# Mutating an antibody Fv against Regulator of ribonuclease activity B

A lone histidine stands out among the glutamates, aspartates and hydrophobic side chains of this site on Regulator of ribonuclease activity B from Pseudoalteromonas atlantica. Every structure and binding effect described here is calculated, and none is measured.

Target sequence: MSTEEQAEWFEFNQETVEALIEDGSDSTKPHTIEYHFAGDDFDVLEKAAVDAFKAGFEVGDAEELMLDDGGTIFCFDAVVERLLDVDLINADTVKLLAIAQKQNVQFDGWGTYFIES

Starting Fv: VH: QVQLVQSGAEVKKPGASVKVSCKGSGYILYRQRIHWVRQAPGQRLEWIGEIYTYNGKEYYNQKFKGRVTLTVDISASTAYMELSSLRSEDTAVYYCARLSKKPELIGVLDVWGQGTLVTVSS VL: DVVMTQSPLSLPVTPGEPASISCRSSQSLVKKSGRNRLNWYLQKPGQSPQLLIYGASNRASGVPDRFSGSGSGTDFTLKISRVEAEDVGVYYCMQSRGRPYTFGQGTKVEIK

Predicted complex (target, then binder):
């Protein structure tokens, strides 16, 4: 795992958390954080989902998406409840990047629903 | 080849509404931030708003608030912008664009539609 | 709103010579990370805008090294070391530091 890649995700996480708070989310309440994974091989992506489950995340079923050229991509989310806290999200990101590298799948960032105060 | 393909040119009268479509591959609209930008003849680019397809959160430029609605139909892989109460100054080319999800490209619109000319004339 | 001001608005150039475009923001574009939320786009005739420079100074994939960006905070510059015929079009700076995202007036680069 590249230290440069990890640092780029940490900057992304900090800016994403700041943007959510500026947009009105209540950082004092737990948020449902959904980390996105993608890959072009269903069986490989399912191995990543198993690793995420073992690491303590809830995992959804892999979904199939069809591309314009007839190709296929598969996606799943690793889900956890966290305060909207960059240190907690960075700790999750370290684990999930390691899983993505191990299984040769794409870690595709994360999202959450706003929690109004 | 990732593309956003927009609907064709429209001619409208003042007071009407227009709904512009922006079709992408299913993956391009899966949990994406889709932005809308316009360019009136001889004028600068002007940001209209964005929609995050993951949680439905919309954010509008206050200049257009109340007249613009952004929606997404994920099953059709299509985003829409509807602008109501059209005026002649709304004549412009309207673009949809995707905000990059790459961490090094924060704040970058990396995929743009071809543009849709909307002409408002009496 | 953050006001973006470009200079010059029209830039006729002789092929092979350098070009320089200035962009000034009404507010600082630097985030706590030290990154500047300033991007440069080129809109070639009849085309949609395309990314040239992100984070004030980083070339986008596929952009020739004759393009360079510099500056921080409120003052930014795009340079083309040797202008080629394919470089004609309108150059825009854009801030994504805060909503609404705003663009400069554009600088039309054309061959004289």
């Amino acid at each position: 795992m590249s230290t440069e890649e990890q640092a780029e995700w940490f900057e992304f996480n900090q800016e994403t958390v700041e943007a959510l708070i500026e947009d009105g989310s209540d950082s004092t309440k737990p948020h449902t954080i959904e980390y996105h994974f993608a890959g072009d091989d269903f069986d490989v992506l399912e191995k990543a989902a198993v690793d995420a489950f073992k690491a303590g995340f809830e995992v959804g079923d892999a979904e199939e998406l069809m591309l314009d050229d007839g190709g296929t991509i598969f996606c799943f989310d690793a889900v956890v409840e966290r305060l909207l806290d960059v240190d907690l999200i960075n700790a999750d990101t370290v684990k999930l990047l390691a899983i993505a590298q191990k299984q040769n799948v794409q870690f595709d960032g994360w999202g959450t629903y706003f929690i109004e105060s | 080849q990732v593309q956003l393909v927009q609907s064709g040119a429209e001619v409208k009268k003042p007071g009407a509404s227009v709904k512009v479509s922006c079709k992408g591959s299913g993956y391009i609209l899966y949990r994406q931030r889709i932005h809308w930008v316009r360019q009136a003849p001889g004028q600068r680019l002007e940001w209209i708003g964005e929609i995050y397809t993951y949680n439905g959160k919309e954010y509008y430029n206050q200049k257009f608030k109340g007249r613009v609605t952004l929606t997404v139909d994920i099953s059709a892989s299509t985003a829409y912008m509807e602008l109501s109460s059209l005026r002649s100054e709304d004549t412009a080319v309207y673009y949809c664009a995707r905000l990059s999800k790459k961490p090094e490209l924060i704040g970058v619109l990396d995929v743009w539609g071809q543009g849709t000319l909307v002409t408002v004339s009496s | 709103d953050v006001v973006m001001t470009q200079s010059p608005l029209s830039l006729p150039v002789t092929p092979g010579e350098p070009a320089s475009i200035s962009c000034r923001s009404s507010q600082s574009l630097v985030k706590k990370s030290g990154r500047n939320r300033l991007n440069w786009y080129l809109q070639k005739p009849g085309q949609s805008p395309q990314l040239l420079i992100y984070g004030a100074s980083n070339r986008a994939s596929g952009v020739p090294d004759r393009f360079s960006g510099s500056g921080s905070g409120t003052d930014f510059t795009l340079k083309i070391s040797r202008v080629e015929a394919e470089d004609v079009g309108v150059y825009y700076c854009m801030q994504s530091r805060g909503r609404p995202y705003t663009f400069g007036q554009g600088t039309k680069v054309e061959i004289k």

Binder residues carry H: for the heavy chain or L: for the light chain, and target residues have no prefix. Numbering is sequential along each chain and follows no antibody scheme. The starting design cannot be placed reliably on the target.

## Candidate 1

Mutating L:arginine 35 to asparagine in CDR-L1 is predicted to weaken binding. Losing a positive charge may be costly against an acidic target, but neither version docks convincingly enough to show this.

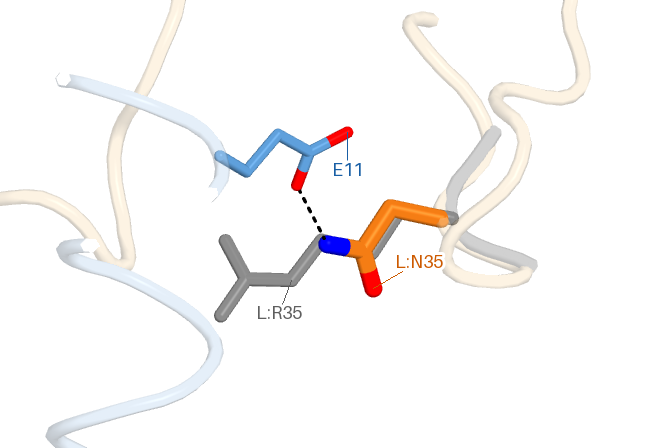
L:arginine 35 (gray, overlaid on the new pose) to asparagine (orange), with target Glu11 (blue). In every panel, a dashed line is a polar contact in that particular model; a bond that most other predictions lack is treated as absent in the text.

## Candidate 2

L:arginine 99 to methionine in CDR-L3 leaves predicted affinity about the same. A hydrophobic side chain replaces a charged one, the placement stays uncertain, and the starting design is retained.

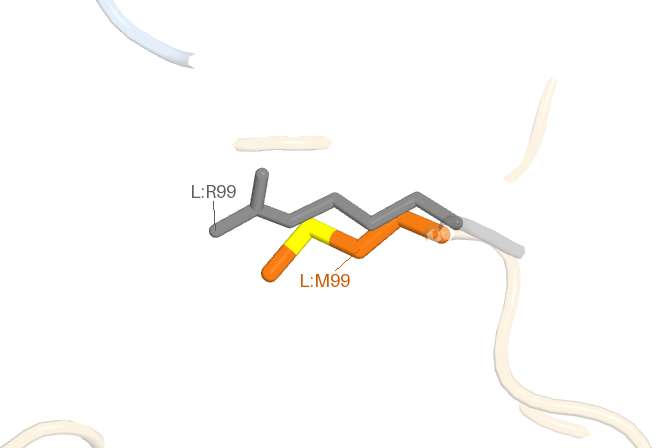
L:arginine 99 to methionine, overlaid on the new pose, with no target residue nearby.

## Candidate 3

With L:arginine 35 to lysine, the modelled interaction is essentially unchanged. The charge is preserved, there is still no trustworthy pose, and the mutation is set aside.

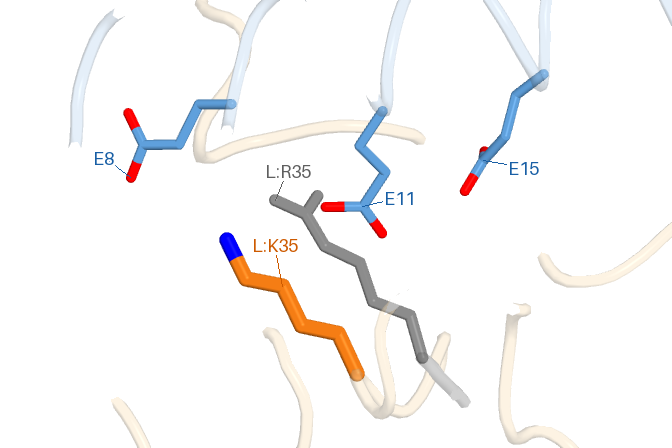
L:arginine 35 to lysine, with target Glu8, Glu11 and Glu15.

## Candidate 4

Together, H:leucine 29 to isoleucine, H:lysine 57 to histidine and L:arginine 35 to lysine are predicted to strengthen binding. A credible pose emerges. H:His57 in CDR-H2 rests against Asp23 and Phe114, L:Lys35 forms a salt bridge with Glu8, and H:Ile29 in CDR-H1 makes no lasting contact.

A polar aromatic ring plausibly suits neighboring acidic and aromatic residues, but the credit cannot be divided among simultaneous mutations. All three enter the best design so far.

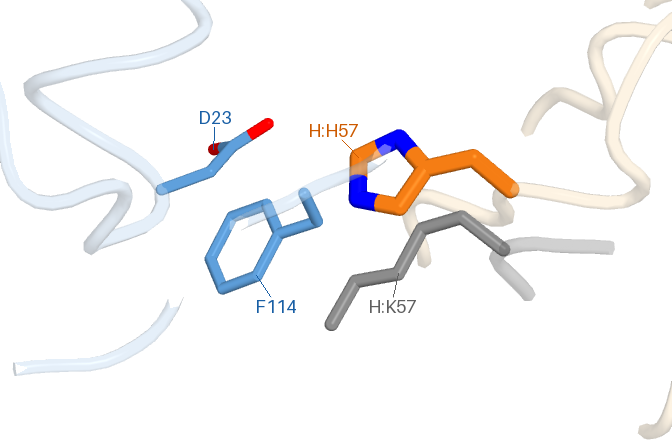
H:lysine 57 to histidine, with target Asp23 and Phe114.

## Candidate 5

H:arginine 33 to lysine in CDR-H1 is computed to be favorable and is kept. The arginine only grazes Phe12 and Trp110, and the lysine has no persistent partner. Elsewhere, H:Tyr54 settles against Gly111 and Thr112, while H:Tyr59 leaves Asp23 and H:Glu50 approaches that like charge. The benefit seems indirect, and these mixed shifts do not clearly explain it.

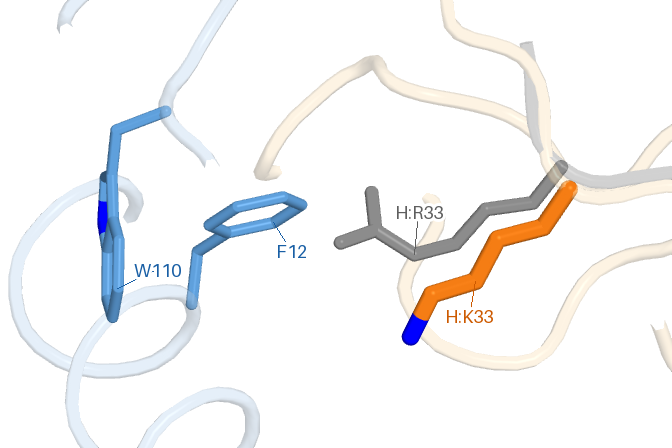
H:arginine 33 to lysine, with target Phe12 and Trp110.

## Candidate 6

Changing H:lysine 101 to histidine in CDR-H3 makes little difference to predicted affinity. The lysine's salt bridge to Asp108 and hydrogen bond to its backbone give way to glancing contacts with Trp9, Phe12 and Asp108. New packing of H:Tyr27 against Ala38 and Asp108 may compensate. The lysine stays.

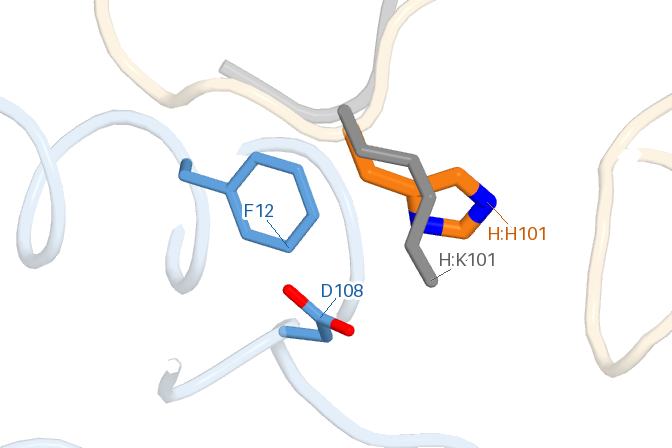
H:lysine 101 to histidine, with target Phe12 and Asp108.

## Candidate 7

The modelled interaction gets much weaker with H:histidine 57 to phenylalanine. In the best design so far, the histidine hydrogen-bonds to Asp23 and lies against Phe114. Phenylalanine offers a ring without a donor, which may be why the binder loses its defined placement.

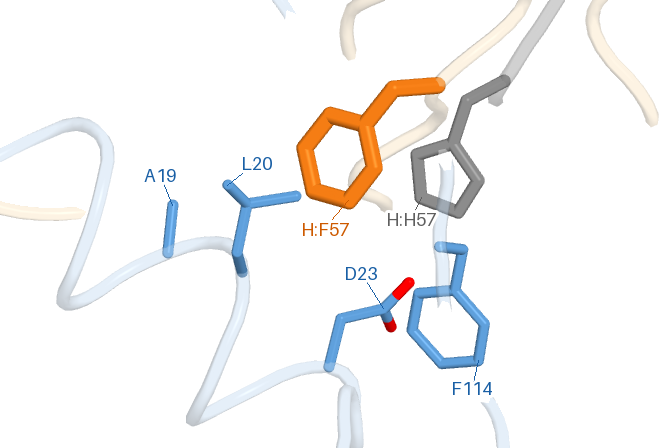
H:histidine 57 to phenylalanine, with target Ala19, Leu20, Asp23 and Phe114.

## Candidate 8

H:glutamate 58 to proline in CDR-H2 is inferior by the score. Neither residue holds a target contact, but neighboring H:His57 loses its hydrogen bond to Asp23, and H:Lys101 loses its salt bridge. Proline's constrained backbone may disturb the loop, outweighing new framework contacts with Met66, Asp68 and Asp69.

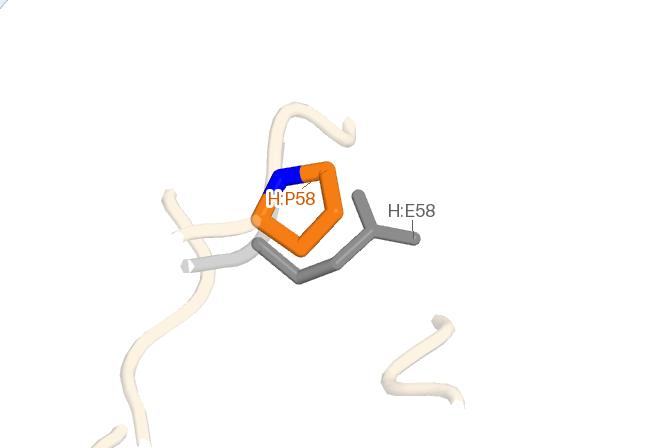
H:glutamate 58 to proline, with no target residue nearby.

## Candidate 9

Predicted affinity is far lower when H:arginine 31 to proline, L:lysine 31 to glycine and L:arginine 99 to lysine are combined. Beforehand, H:Arg31 in CDR-H1 hydrogen-bonds to His36 and pairs with Asp77. L:Lys31 in CDR-L1 forms salt bridges with Glu15 and Glu18, as L:Arg99 does with Glu22 and Asp23. Afterward, no reliable pose remains. Removing two positive charges is a likely cause, though no single mutation can be blamed.

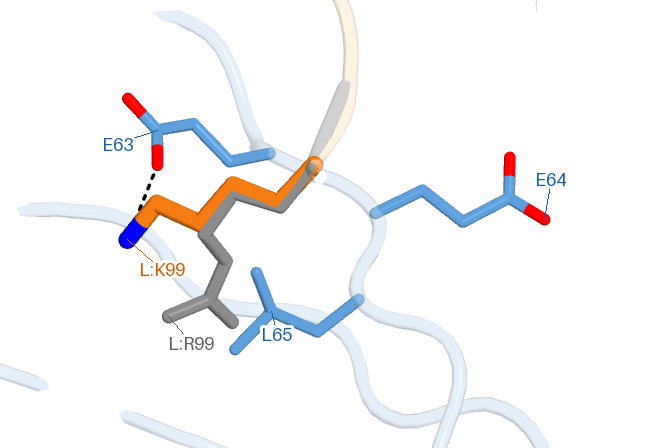
L:arginine 99 to lysine, overlaid on the new pose, with target Glu63, Glu64 and Leu65.

## Candidate 10

H:tyrosine 54 to glycine in CDR-H2 is superior by the score and joins the best design so far. The tyrosine hydrogen-bonds to Glu34 and contacts His36, Gly111, Thr112 and Tyr113, whereas glycine merely brushes Tyr113.

However, H:Ser25, H:Gly26 and H:Tyr27 gain hydrogen bonds to the backbone of Met66, the latter two through their own backbones. Removing the bulky ring may let the heavy chain settle along this target strand. Even a side chain with many contacts can be worth giving up.

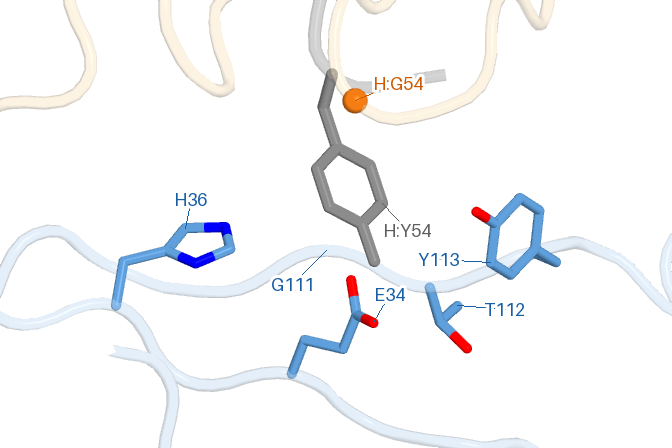
H:tyrosine 54 to glycine, with target Glu34, His36, Gly111, Thr112 and Tyr113.

## Candidate 11

H:isoleucine 28 to phenylalanine in CDR-H1 is computed to be roughly neutral and is not kept. The larger ring makes fuller contact with Asp68, though it offers a carboxylate little chemically. Any gain may be offset by losses elsewhere, including the H:Lys101 salt bridge.

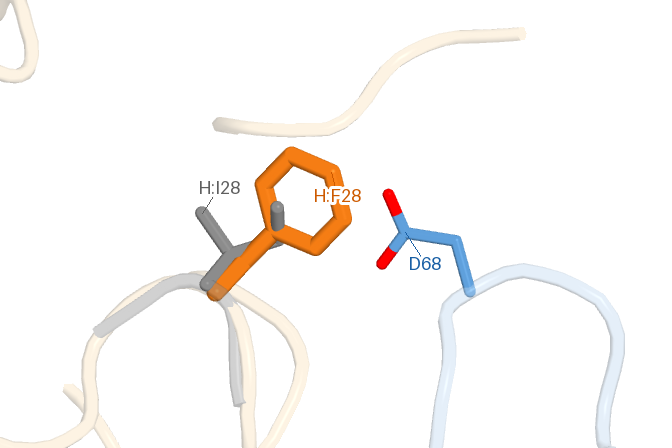
H:isoleucine 28 to phenylalanine, with target Asp68.

## Candidate 12

Mutating H:isoleucine 106 to serine in CDR-H3 is predicted to weaken binding sharply. Isoleucine covers Glu11, Phe12 and Glu15 on one face of a target helix. Small, polar serine probably cannot replace that nonpolar surface, and the pose becomes uncertain.

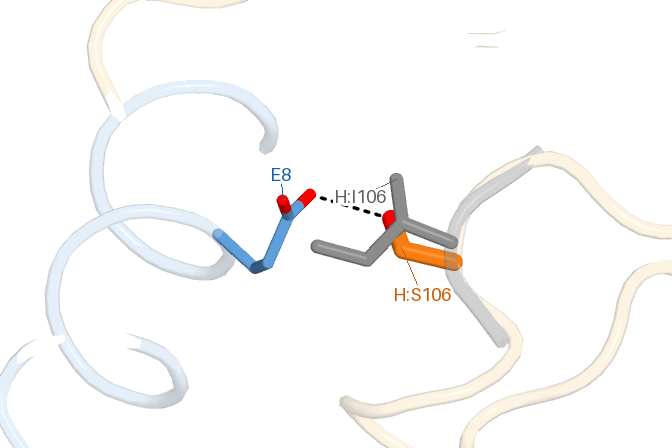
H:isoleucine 106 to serine, overlaid on the new pose, with target Glu8.

## Candidate 13

Predicted affinity holds steady on reverting H:isoleucine 29 to leucine. Neither isomer engages the target consistently, which suggests that this position contributes little to the gain in candidate 4. Isoleucine is retained.

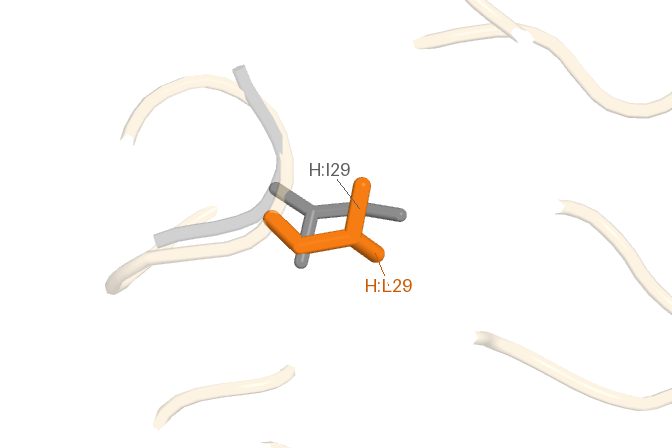
H:isoleucine 29 to leucine, with no target residue nearby.

## Candidate 14

On its own, L:lysine 31 to glycine is computed to be strongly unfavorable. The packing and salt bridge with Glu15 disappear, leaving a faint contact with Glu11. H:Ser25 and H:Gly26 also lose their bonds to Met66, while H:Tyr59 picks up Glu22. The lysine may therefore help orient the whole Fv.

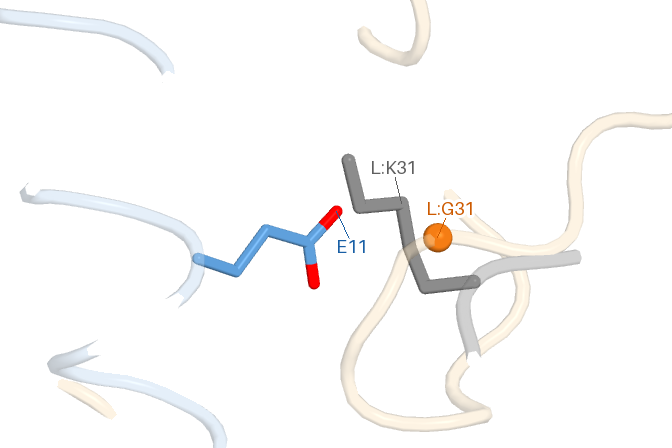
L:lysine 31 to glycine, overlaid on the new pose, with target Glu11.

## Candidate 15

Combining H:glycine 26 to leucine, H:histidine 57 to tyrosine and L:lysine 31 to tyrosine makes the modelled interaction far weaker. The original residues bond to the Met66 backbone, Asp23 and Glu15, respectively. With larger side chains at all three positions, the binder has no dependable placement. Crowding or lost polar pairing could be responsible, but the effects are not separable.

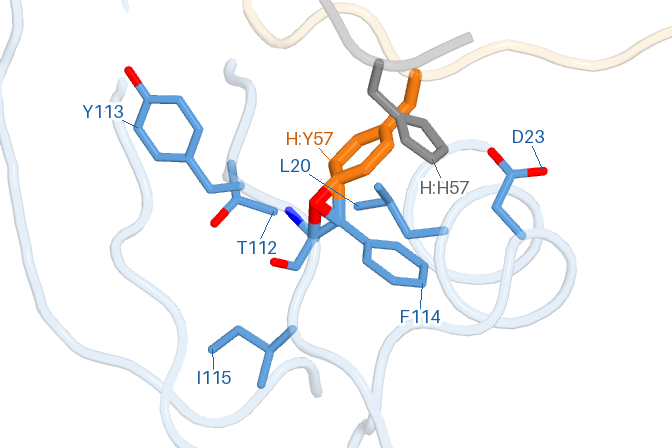
H:histidine 57 to tyrosine, with target residues including Leu20, Asp23 and Phe114.

## Candidate 16

H:histidine 57 to phenylalanine, now alongside H:Gly54, lowers predicted affinity. The penalty is smaller than in candidate 7, and a pose survives. The ring still meets Asp23 and Phe114 but makes no hydrogen bond, while H:Tyr52 loses its bond to His36 and H:Lys101 its salt bridge. Both results suggest that histidine's polar nitrogen matters beyond ring packing.

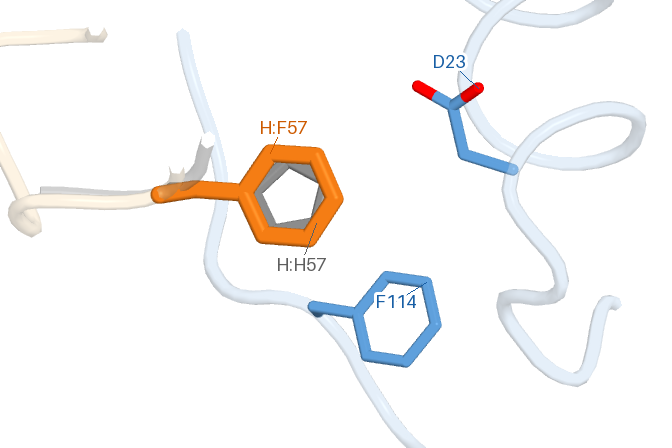
H:histidine 57 to phenylalanine, with target Asp23 and Phe114.

## Candidate 17

H:lysine 101 to tyrosine is computed to be unfavorable. Tyrosine keeps contact with Asp108 but cannot pair with its charge. Since histidine gives up the same salt bridge without penalty, the cost more likely comes from accommodating the larger ring: H:Ser25 loses hydrogen bonds to Met66 and Asp68, and H:Tyr27 leaves Leu65.

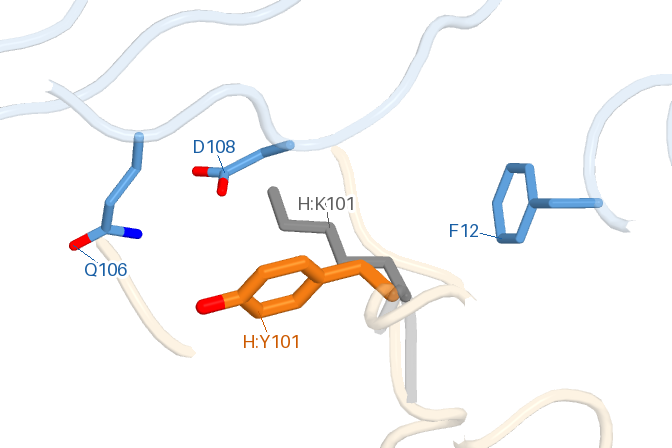
H:lysine 101 to tyrosine, with target Phe12, Gln106 and Asp108.

## The resulting design

Candidate 10 is the overall best, with far higher predicted affinity than the start and an interface modelled with moderate confidence. It carries H:Ile29, H:Lys33, H:Gly54, H:His57 and L:Lys35.

Final Fv: VH: QVQLVQSGAEVKKPGASVKVSCKGSGYIIYRQKIHWVRQAPGQRLEWIGEIYTGNGHEYYNQKFKGRVTLTVDISASTAYMELSSLRSEDTAVYYCARLSKKPELIGVLDVWGQGTLVTVSS VL: DVVMTQSPLSLPVTPGEPASISCRSSQSLVKKSGKNRLNWYLQKPGQSPQLLIYGASNRASGVPDRFSGSGSGTDFTLKISRVEAEDVGVYYCMQSRGRPYTFGQGTKVEIK

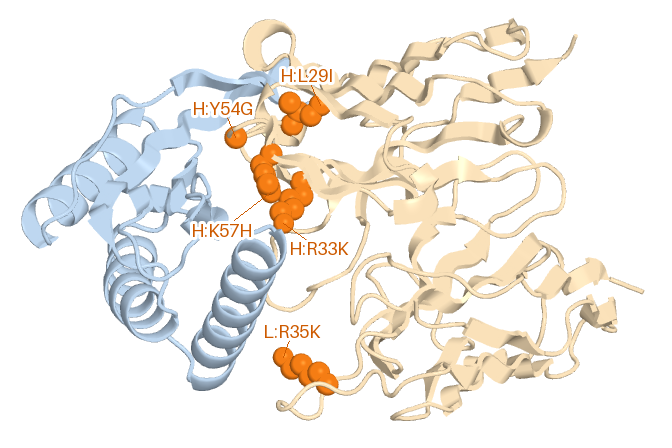
The final complex, with the target pale blue, the binder pale orange and mutated side chains as orange spheres.

## What this target wants

The predictions favor positive light-chain residues facing the acidic helices. L:Lys31 pairs with Glu15, L:Lys35 with Glu11, L:Arg37 with both, and L:Arg99 with Glu22 and Asp23. Of these, L:Lys31 has the clearest individual support. The predictions also favor a hydrophobic side chain like H:Ile106 over Phe12, and a hydrogen-bonding ring like H:His57 beside Asp23 and Phe114.

Along the target's strands, the preferred model has H:Ser25 through H:Tyr27 bonded to the Met66 backbone, an arrangement that accompanies the small H:Gly54. Aromatic H:Tyr27 and H:Tyr30 cover Leu65 and Cys75, and H:Arg31 pairs with Asp77, although none of these three is tested alone.

The computed results argue against stripping the side chain from L:Lys31, making H:Ile106 small and polar, replacing H:His57 with a nonpolar ring, or introducing proline at H:58 or tyrosine at H:101.